# Editing a minibinder for Arabidopsis actin-depolymerizing factor 12

The target is actin-depolymerizing factor 12 from Arabidopsis thaliana.

Target sequence: MANAASGMAVEDECKLKFLELKAKRNYRFIIFRIDGQQVVVEKLGSPQENYDDFTNYLPPNECRYAVYDFDFTTAENIQKSKIFFIAWSPDSSRVRMKMVYASSKDRFKRELDGIQVELQATDPSEMSLDIIKSRAL

Starting binder sequence: SKSSDYSSRDVRIIKKFLRELYDEIKSGGSGSHVDLEEMEEVREYVDDFFKNNGVDEDDKQEIKRLVRSIMRLLEERQ

Backbone model:
Amino acid sequence: MANAASGMAVEDECKLKFLELKAKRNYRFIIFRIDGQQVVVEKLGSPQENYDDFTNYLPPNECRYAVYDFDFTTAENIQKSKIFFIAWSPDSSRVRMKMVYASSKDRFKRELDGIQVELQATDPSEMSLDIIKSRAL
Amino acid sequence: SKSSDYSSRDVRIIKKFLRELYDEIKSGGSGSHVDLEEMEEVREYVDDFFKNNGVDEDDKQEIKRLVRSIMRLLEERQ
């Protein structure tokens, strides 16, 4: 099913762990990696980890997809959260990798129902906490 | 119908990616670290993509032309 020869597959664990994050809020983030012809879970971030912990797991020269469960307070002092999808594509990544991640992104996102904000980043400054906060509002 | 829509979208993304890469290499931008070995990897991926997806012949030829154009730029740069 997900491993059809016509495109990038999504390993079942990706969908299951995302559903778990959404329903139970038991992961702060999930990092996904393309491994051959499928997207797989690489890292599950605990609720005790913060945004700096998350960004430190992103390799400086390889692409990843990630989701981050971002908690914030509105100007009206209302606690909210939004689930971010982050496409990490550093400039020093191999070209084939950048192209594969770019062209596979929409297929992968379709498996992750409930993404609220999408961000594309080629270096840490494009996904700074200030940018995350401004996109959440 | 959704799989057809995603194939067309993937094709548009691949074209856009290759056009932008060409422009970056031609202008000497930050993405100009690309070499011929990497472009061979790209060509192989594109060929596999065509085998496994329903891609219009005009789109195949345009993508192949873009890849070749990038490789020519790199050969001139050496």

Every structure and every effect on binding described here is a computed prediction, not a measurement.

## Design 1: F17V/S30K

Does F17V/S30K favour binding or disfavour it?

Prediction: It strongly disfavours it. The binder's Phe17, in helix 1, lies against the target's Val95, Lys98 and Met99. Valine reaches only Met99, and the binder shifts, losing other contacts. Loop position 30 has no stable contact before or after, so losing the ring is the likelier cause.

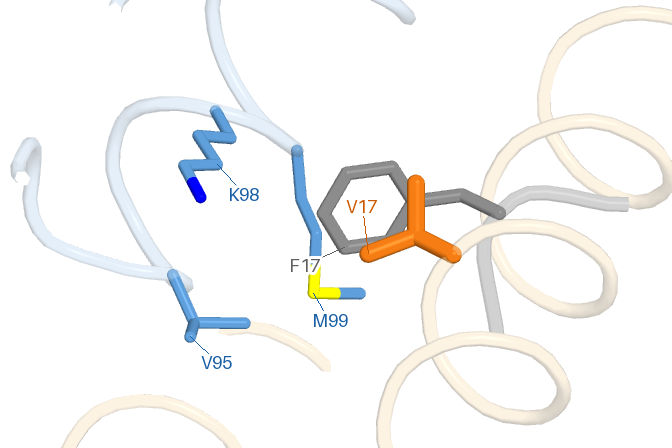
F17V beside the target's Val95, Lys98 and Met99, with the old side chain gray, the new one orange and target residues blue. Throughout, dashed lines are the polar contacts of just the one model drawn; a bond that most other predictions lack is treated as absent in the text.

## Design 2: E38Q

Is E38Q a favourable change for binding the target?

Prediction: Yes, favourable. In helix 2, Glu38 rests against the target's Arg94 and hydrogen-bonds to its Val95 backbone. Glutamine keeps both interactions and also nestles against Val95, perhaps because a neutral amide suits that nonpolar neighbour better than a charge does. This becomes the parent sequence.

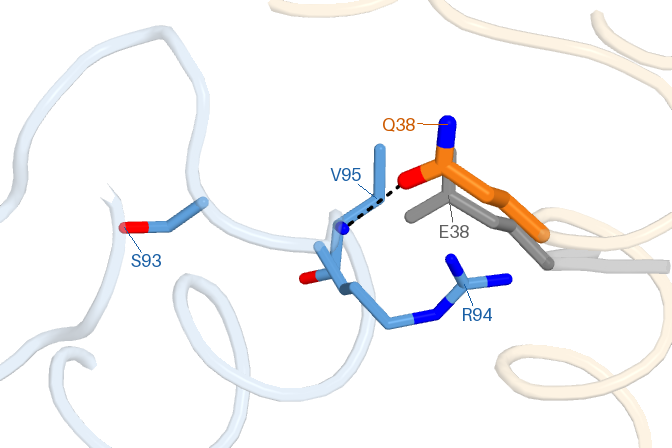
E38Q with the target's Ser93, Arg94 and Val95.

## Design 3: Y6F

What does Y6F do to the binder's affinity?

Prediction: Nothing meaningful. Tyr6, in helix 1, leans on the target's Arg107 and Arg110, with a backbone hydrogen bond to Arg107. Phenylalanine retains only the nonpolar contact with Arg107, suggesting that the hydroxyl adds little. The parent sequence stays.

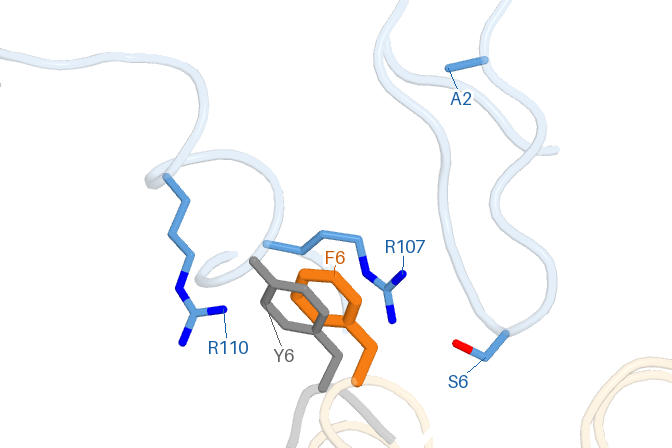
Y6F near the target's Arg107 and Arg110.

## Design 4: F17M/E41Q

With F17M/E41Q, does the binder hold onto the target any differently?

Prediction: Yes, it holds far less well, and the model cannot place it reliably. Methionine replaces the rigid Phe17 ring with a flexible chain, while glutamine removes the charge that pairs Glu41, in helix 2, with the target's Arg94. Either loss could be responsible.

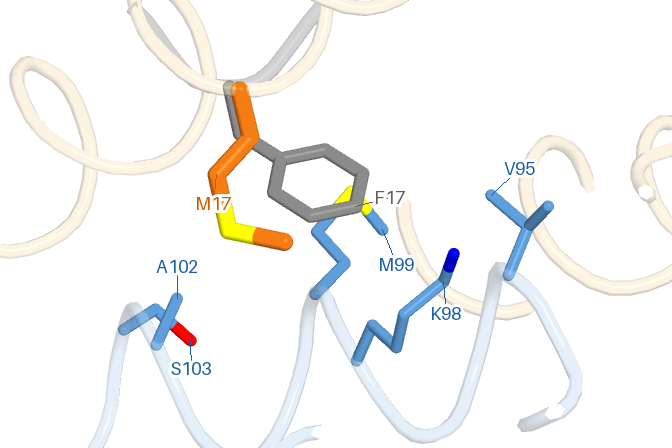
F17M overlaid on the parent's pose, near the target's Val95, Lys98 and Met99.

## Design 5: V42P

Does V42P bind better or worse than the parent sequence?

Prediction: Far worse, with no dependable bound arrangement. Val42 sits against the target's Val95, Arg96 and Met99. Proline cannot donate a backbone hydrogen bond, so it probably distorts helix 2 just where it meets the target.

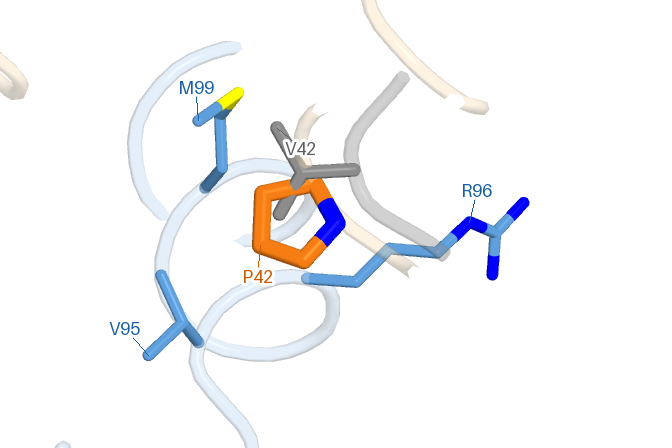
V42P with the target's Val95, Arg96 and Met99.

## Design 6: R9Q/Q38E

Does R9Q/Q38E favour binding or disfavour it?

Prediction: Neither, it seems. In helix 1, Arg9 forms a salt bridge with the target's Asp106 but sits near its like-charged Arg110; glutamine instead hydrogen-bonds to Arg110. Restoring Glu38 trades the snug contact with the target's Val95 for a salt bridge to Arg94. Gains and losses may cancel, and the parent sequence stays.

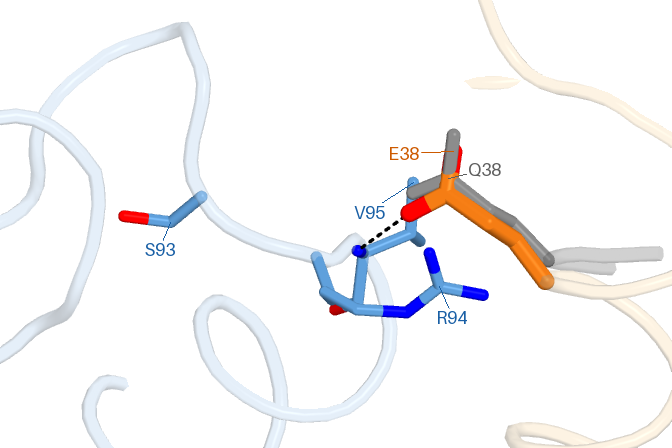
Q38E beside the target's Ser93, Arg94 and Val95.

## Design 7: L21P

Would L21P be a favourable change for binding?

Prediction: No, unfavourable. Leu21 only grazes the target's Val95, and proline makes no lasting contact. The binder shifts and, despite new contacts elsewhere, its Phe17 comes away from Val95. A disturbed helix 1 probably matters more than the lost leucine contact.

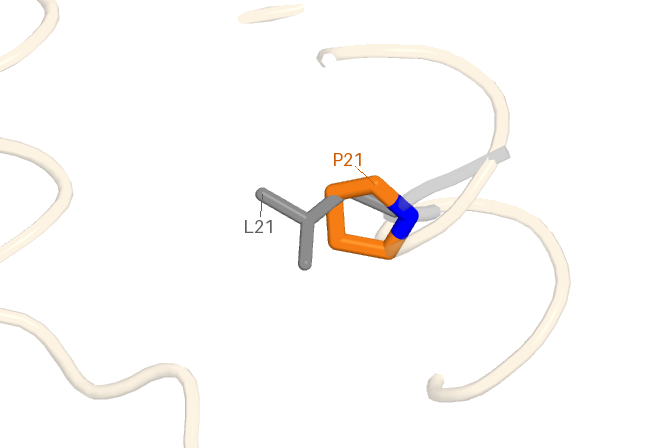
L21P with the old binder overlaid on the new pose and no target residue near enough to draw.

## Design 8: Y6W/D10S/E41L/Y45F

What does Y6W/D10S/E41L/Y45F do to affinity?

Prediction: It lowers it sharply, leaving the binder's placement uncertain. Asp10 and Glu41 lose the charges that pair them with the target's Arg107 and Arg94. Position 6 grows bulkier, and Tyr45, which covers the target's Arg96, Met99 and Val100, loses its hydroxyl. The missing charges are plausible causes, though no edit is isolated.

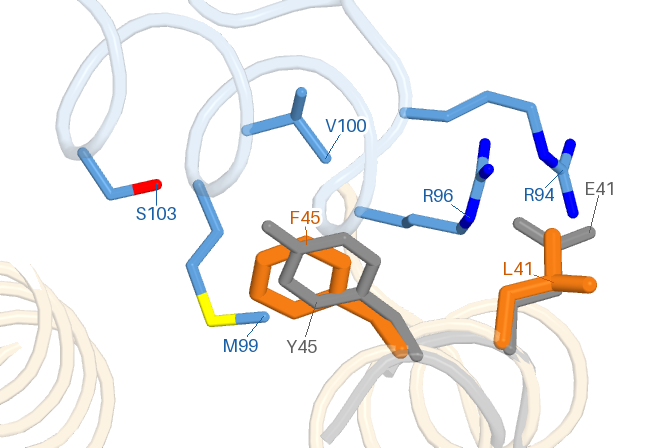
Y45F and E41L overlaid on the parent's pose, near the target's Arg94, Arg96, Met99 and Val100.

## Design 9: D10E/D48M

Does swapping in D10E/D48M change the binder's hold?

Prediction: Yes, it holds on better. Glu10, in helix 1, preserves the salt bridge to the target's Arg107 with a longer side chain. In helix 2, Asp48 has no regular partner, whereas methionine reaches the target's Gln37. Either edit may supply the gain, which comes despite a lost hydrogen bond from the binder's His33 to the target's Asp91 backbone. This becomes the parent sequence.

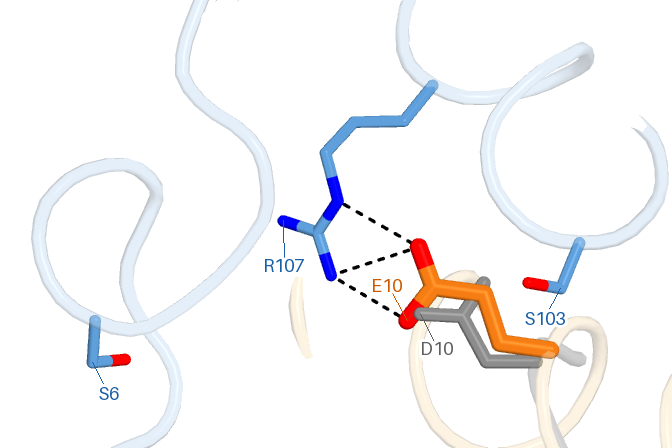
D10E with the target's Ser6, Ser103 and Arg107.

## Design 10: F17W/V34W

Is F17W/V34W a better or worse binder than the parent sequence?

Prediction: Far worse, with no trustworthy complex emerging. The binder's Phe17 and loop residue Val34 both touch the target's Val95. Tryptophans at both positions may overcrowd that patch, even though position 17 stays aromatic.

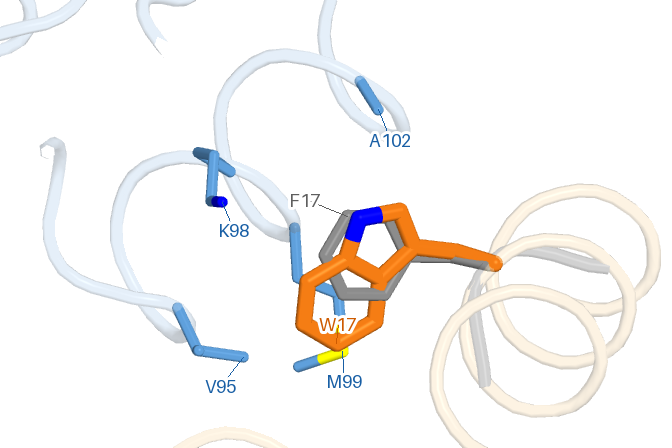
F17W overlaid on the parent's pose, beside the target's Val95, Lys98, Met99 and Ala102.

## Design 11: K2I/E10I/V34F/Q38Y

Does K2I/E10I/V34F/Q38Y help binding or hinder it?

Prediction: It greatly hinders it, and the model finds no convincing fit. Lys2 has no stable target contact to lose, but Ile10 cannot form a salt bridge with the target's Arg107. Rings replace Val34 and Gln38 beside the target's Val95, where crowding may add to the damage.

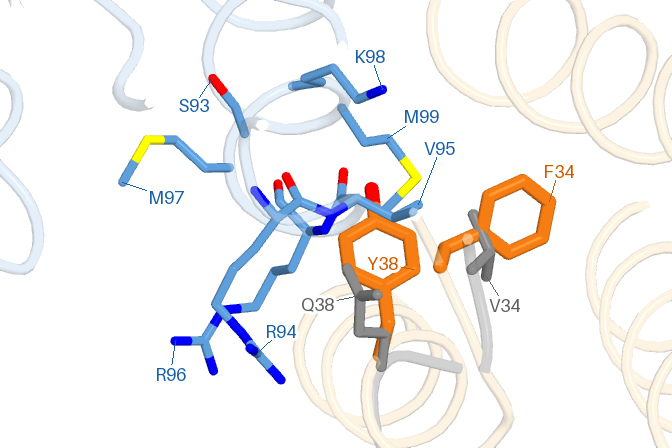
Q38Y and V34F overlaid on the parent's pose, near the target's Arg94, Val95 and Arg96.

## Design 12: V42I/Y45M

Is V42I/Y45M a favourable change for binding?

Prediction: No, unfavourable. Both helix 2 positions keep their target partners: Val95, Arg96 and Met99 for Ile42, and Arg96, Met99 and Val100 for Met45. Elsewhere, the binder's Met48 leaves the target's Gln37, while Gln38 gains contact with Val95. These contacts do not clearly explain the decline.

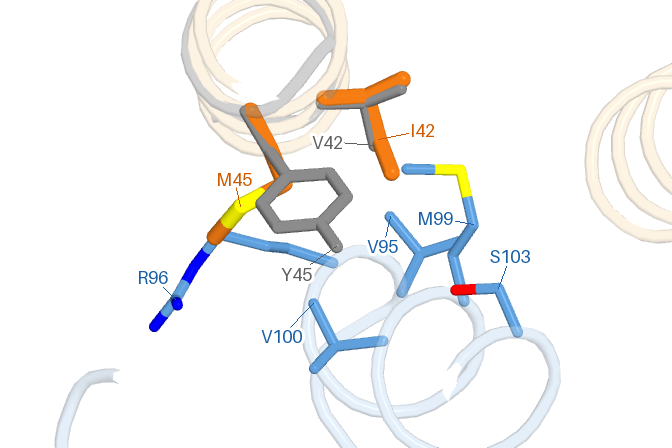
Y45M and V42I with the target's Val95, Arg96, Met99 and Val100.

## Design 13: F17H/E41H/Y45M/M48D

How does F17H/E41H/Y45M/M48D affect affinity?

Prediction: It lowers it steeply, and the binder has no reliable position. His17 brings a polar ring to the target's nonpolar Val95 and Met99, and His41 lacks the negative charge that suits its Arg94. The Tyr45 ring and the Met48 side chain that reaches the target's Gln37 also go, so the cause cannot be singled out.

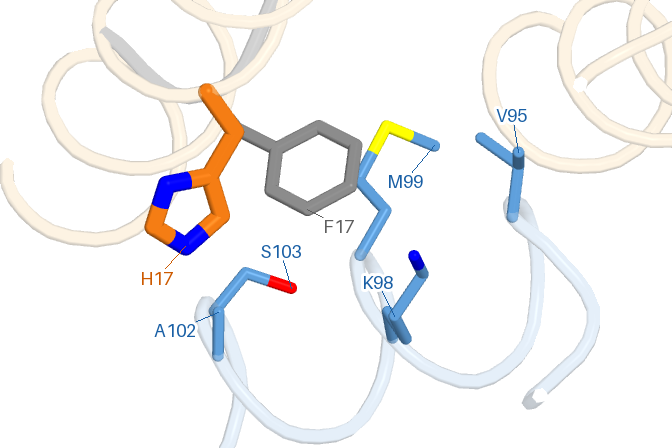
F17H overlaid on the parent's pose, near the target's Val95, Lys98 and Met99.

## Design 14: E37S/E41Q/V46E/M48S

With E37S/E41Q/V46E/M48S, does the binder grip any differently?

Prediction: Yes, its grip is far weaker. Gln41 still touches the target's Arg96 but loses the salt bridge to Arg94. Ser37, Glu46 and Ser48 give up their predecessors' contacts with the target's Arg94, Met99 and Gln37 respectively, though the first two are only faint. Removing acids near Arg94 while adding one near the nonpolar Met99 probably mismatches helix 2 with this surface.

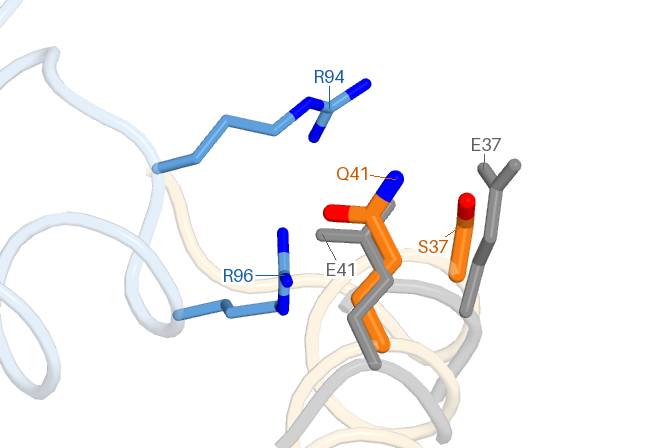
E41Q and E37S beside the target's Arg94 and Arg96.

## Design 15: S3T/Y6V/E10N/L21Q

Does S3T/Y6V/E10N/L21Q bind better or worse than the parent sequence?

Prediction: Far worse. Tyr6 here spans the target's Asp106, Arg107 and Arg110, whereas valine just brushes Arg110. Asn10 exchanges the Arg107 salt bridge for a hydrogen bond to the target's Ser103 backbone. Contacts at positions 3 and 21 hardly change, so releasing Arg107 seems the likelier cause.

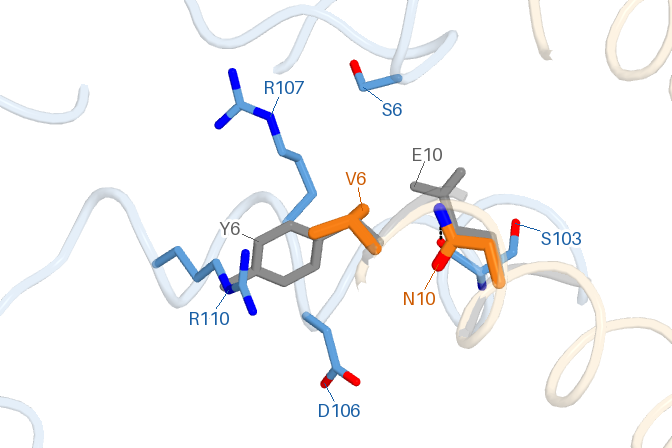
Y6V and E10N with the target's Ser103, Asp106, Arg107 and Arg110.

## Design 16: S3D/F17I/V34Y/E41M

Does S3D/F17I/V34Y/E41M favour binding or disfavour it?

Prediction: It strongly disfavours it, with no credible docking. Ser3 has no regular target partner, but the other edits remove the Phe17 ring, enlarge Val34 beside the target's Val95 and eliminate the Glu41 charge facing its Arg94. Any of these could contribute.

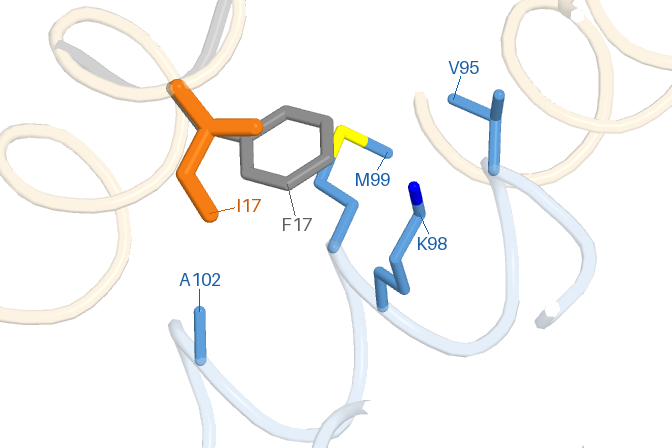
F17I overlaid on the parent's pose, beside the target's Val95, Lys98, Met99 and Ala102.

## Design 17: K2E/S3E/Y6L/R9N

Would K2E/S3E/Y6L/R9N be favourable for binding?

Prediction: Yes, favourable. Positions 2 and 3, previously unengaged at the start of helix 1, now form salt bridges: Glu2 with the target's Arg110, and Glu3 with its Arg107. Glu3 also hydrogen-bonds to the target's Ser6. Leu6 still lies against both arginines, while Asn9 hydrogen-bonds to the target's Asp106 and removes a positive charge near Arg110. Better charge matching probably explains the shared gain, and this becomes the parent sequence.

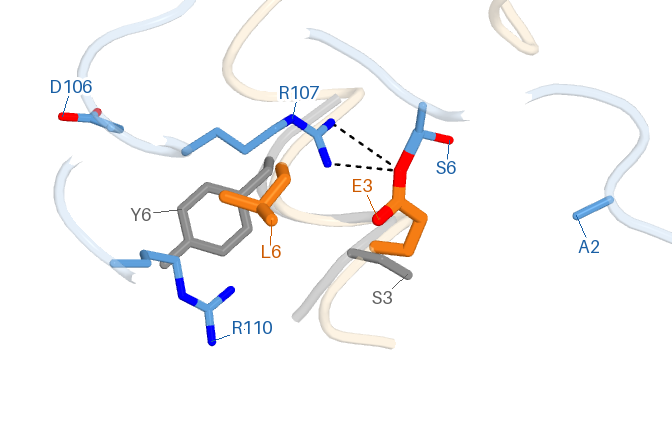
Y6L and S3E near the target's Ser6, Asp106, Arg107 and Arg110.

## Design 18: E3N/F17L/Q38R/M48I

What does E3N/F17L/Q38R/M48I do to affinity?

Prediction: It lowers it greatly. Asn3 loses the links to the target's Ser6 and Arg107, and Leu17, like valine earlier, reaches only Met99. Arg38 gives up the hydrogen bond to the target's Val95 backbone and puts a positive charge beside Arg94, while Ile48 only skims its Gln37 and Arg96. The binder's Glu2 and Glu37 also lose salt bridges, so several losses probably combine.

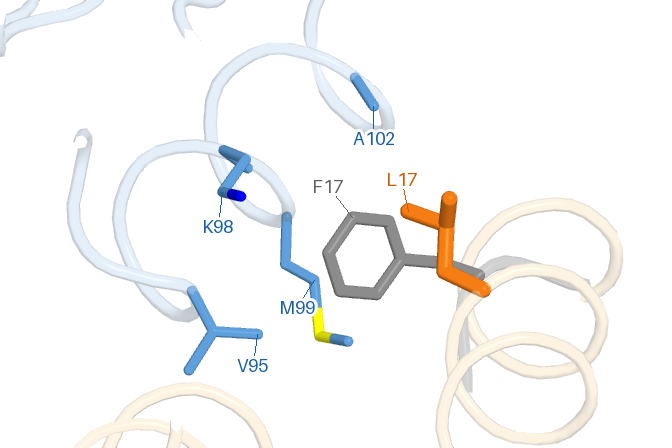
F17L with the target's Val95, Lys98, Met99 and Ala102.

## Design 19: L6W/E10T/Y45V/N52W

Does swapping in L6W/E10T/Y45V/N52W change the binder's hold?

Prediction: Yes, it holds less well. Trp6 keeps leucine's partners, but Thr10 loses the salt bridge to the target's Arg107, as does the unedited Glu3. Val45 no longer reaches the target's Val100, and position 52, in helix 2, makes only glancing contact before and after. Leaving Arg107 without its acidic partners is a plausible cause.

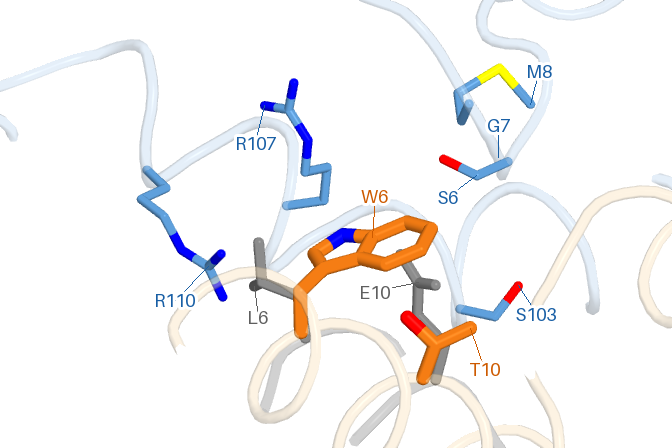
L6W and E10T near the target's Ser103, Arg107 and Arg110.

## The resulting binder

The best overall is design 17, which carries K2E/S3E/Y6L/R9N/D10E/E38Q/D48M. It is predicted to bind far better than the starting binder, with a confidently modelled interface.

Final binder sequence: SEESDLSSNEVRIIKKFLRELYDEIKSGGSGSHVDLEQMEEVREYVDMFFKNNGVDEDDKQEIKRLVRSIMRLLEERQ

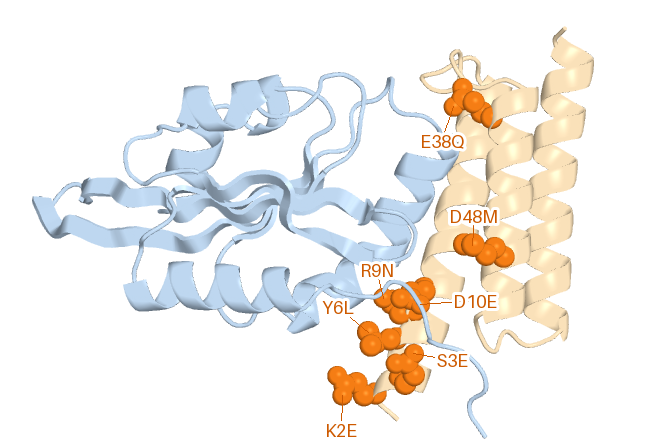
The whole final complex, with the target pale blue, the binder pale orange and side chains that differ from the start as orange spheres.

## What this target wants from a binder

The predictions favour a nonpolar centre over the target's Val95 and Met99, supplied by the binder's Ile14, Phe17, Leu18, Val34, Val42 and Tyr45, with Ile13 alongside. Every design replacing Phe17 fares far worse, and those replacing Tyr45 also decline, although other edits always accompany these changes.

Around that centre, they favour acids facing the target's arginines: Glu2 for Arg110, Glu3 and Glu10 for Arg107, and Glu37 and Glu41 for Arg94. Position 6 accepts leucine, phenylalanine or tyrosine against Arg107. Neutral amides suit positions 9 and 38, hydrogen-bonding to the target's Asp106 and Val95 backbone respectively, and Met48 offers contact with its Gln37.

The predictions argue against proline within either helix, large rings at position 34, positive charge near the target's arginines and removing the negative charge at position 10 or 41. Apart from the prolines, these warnings rest on combined edits and are less certain individually.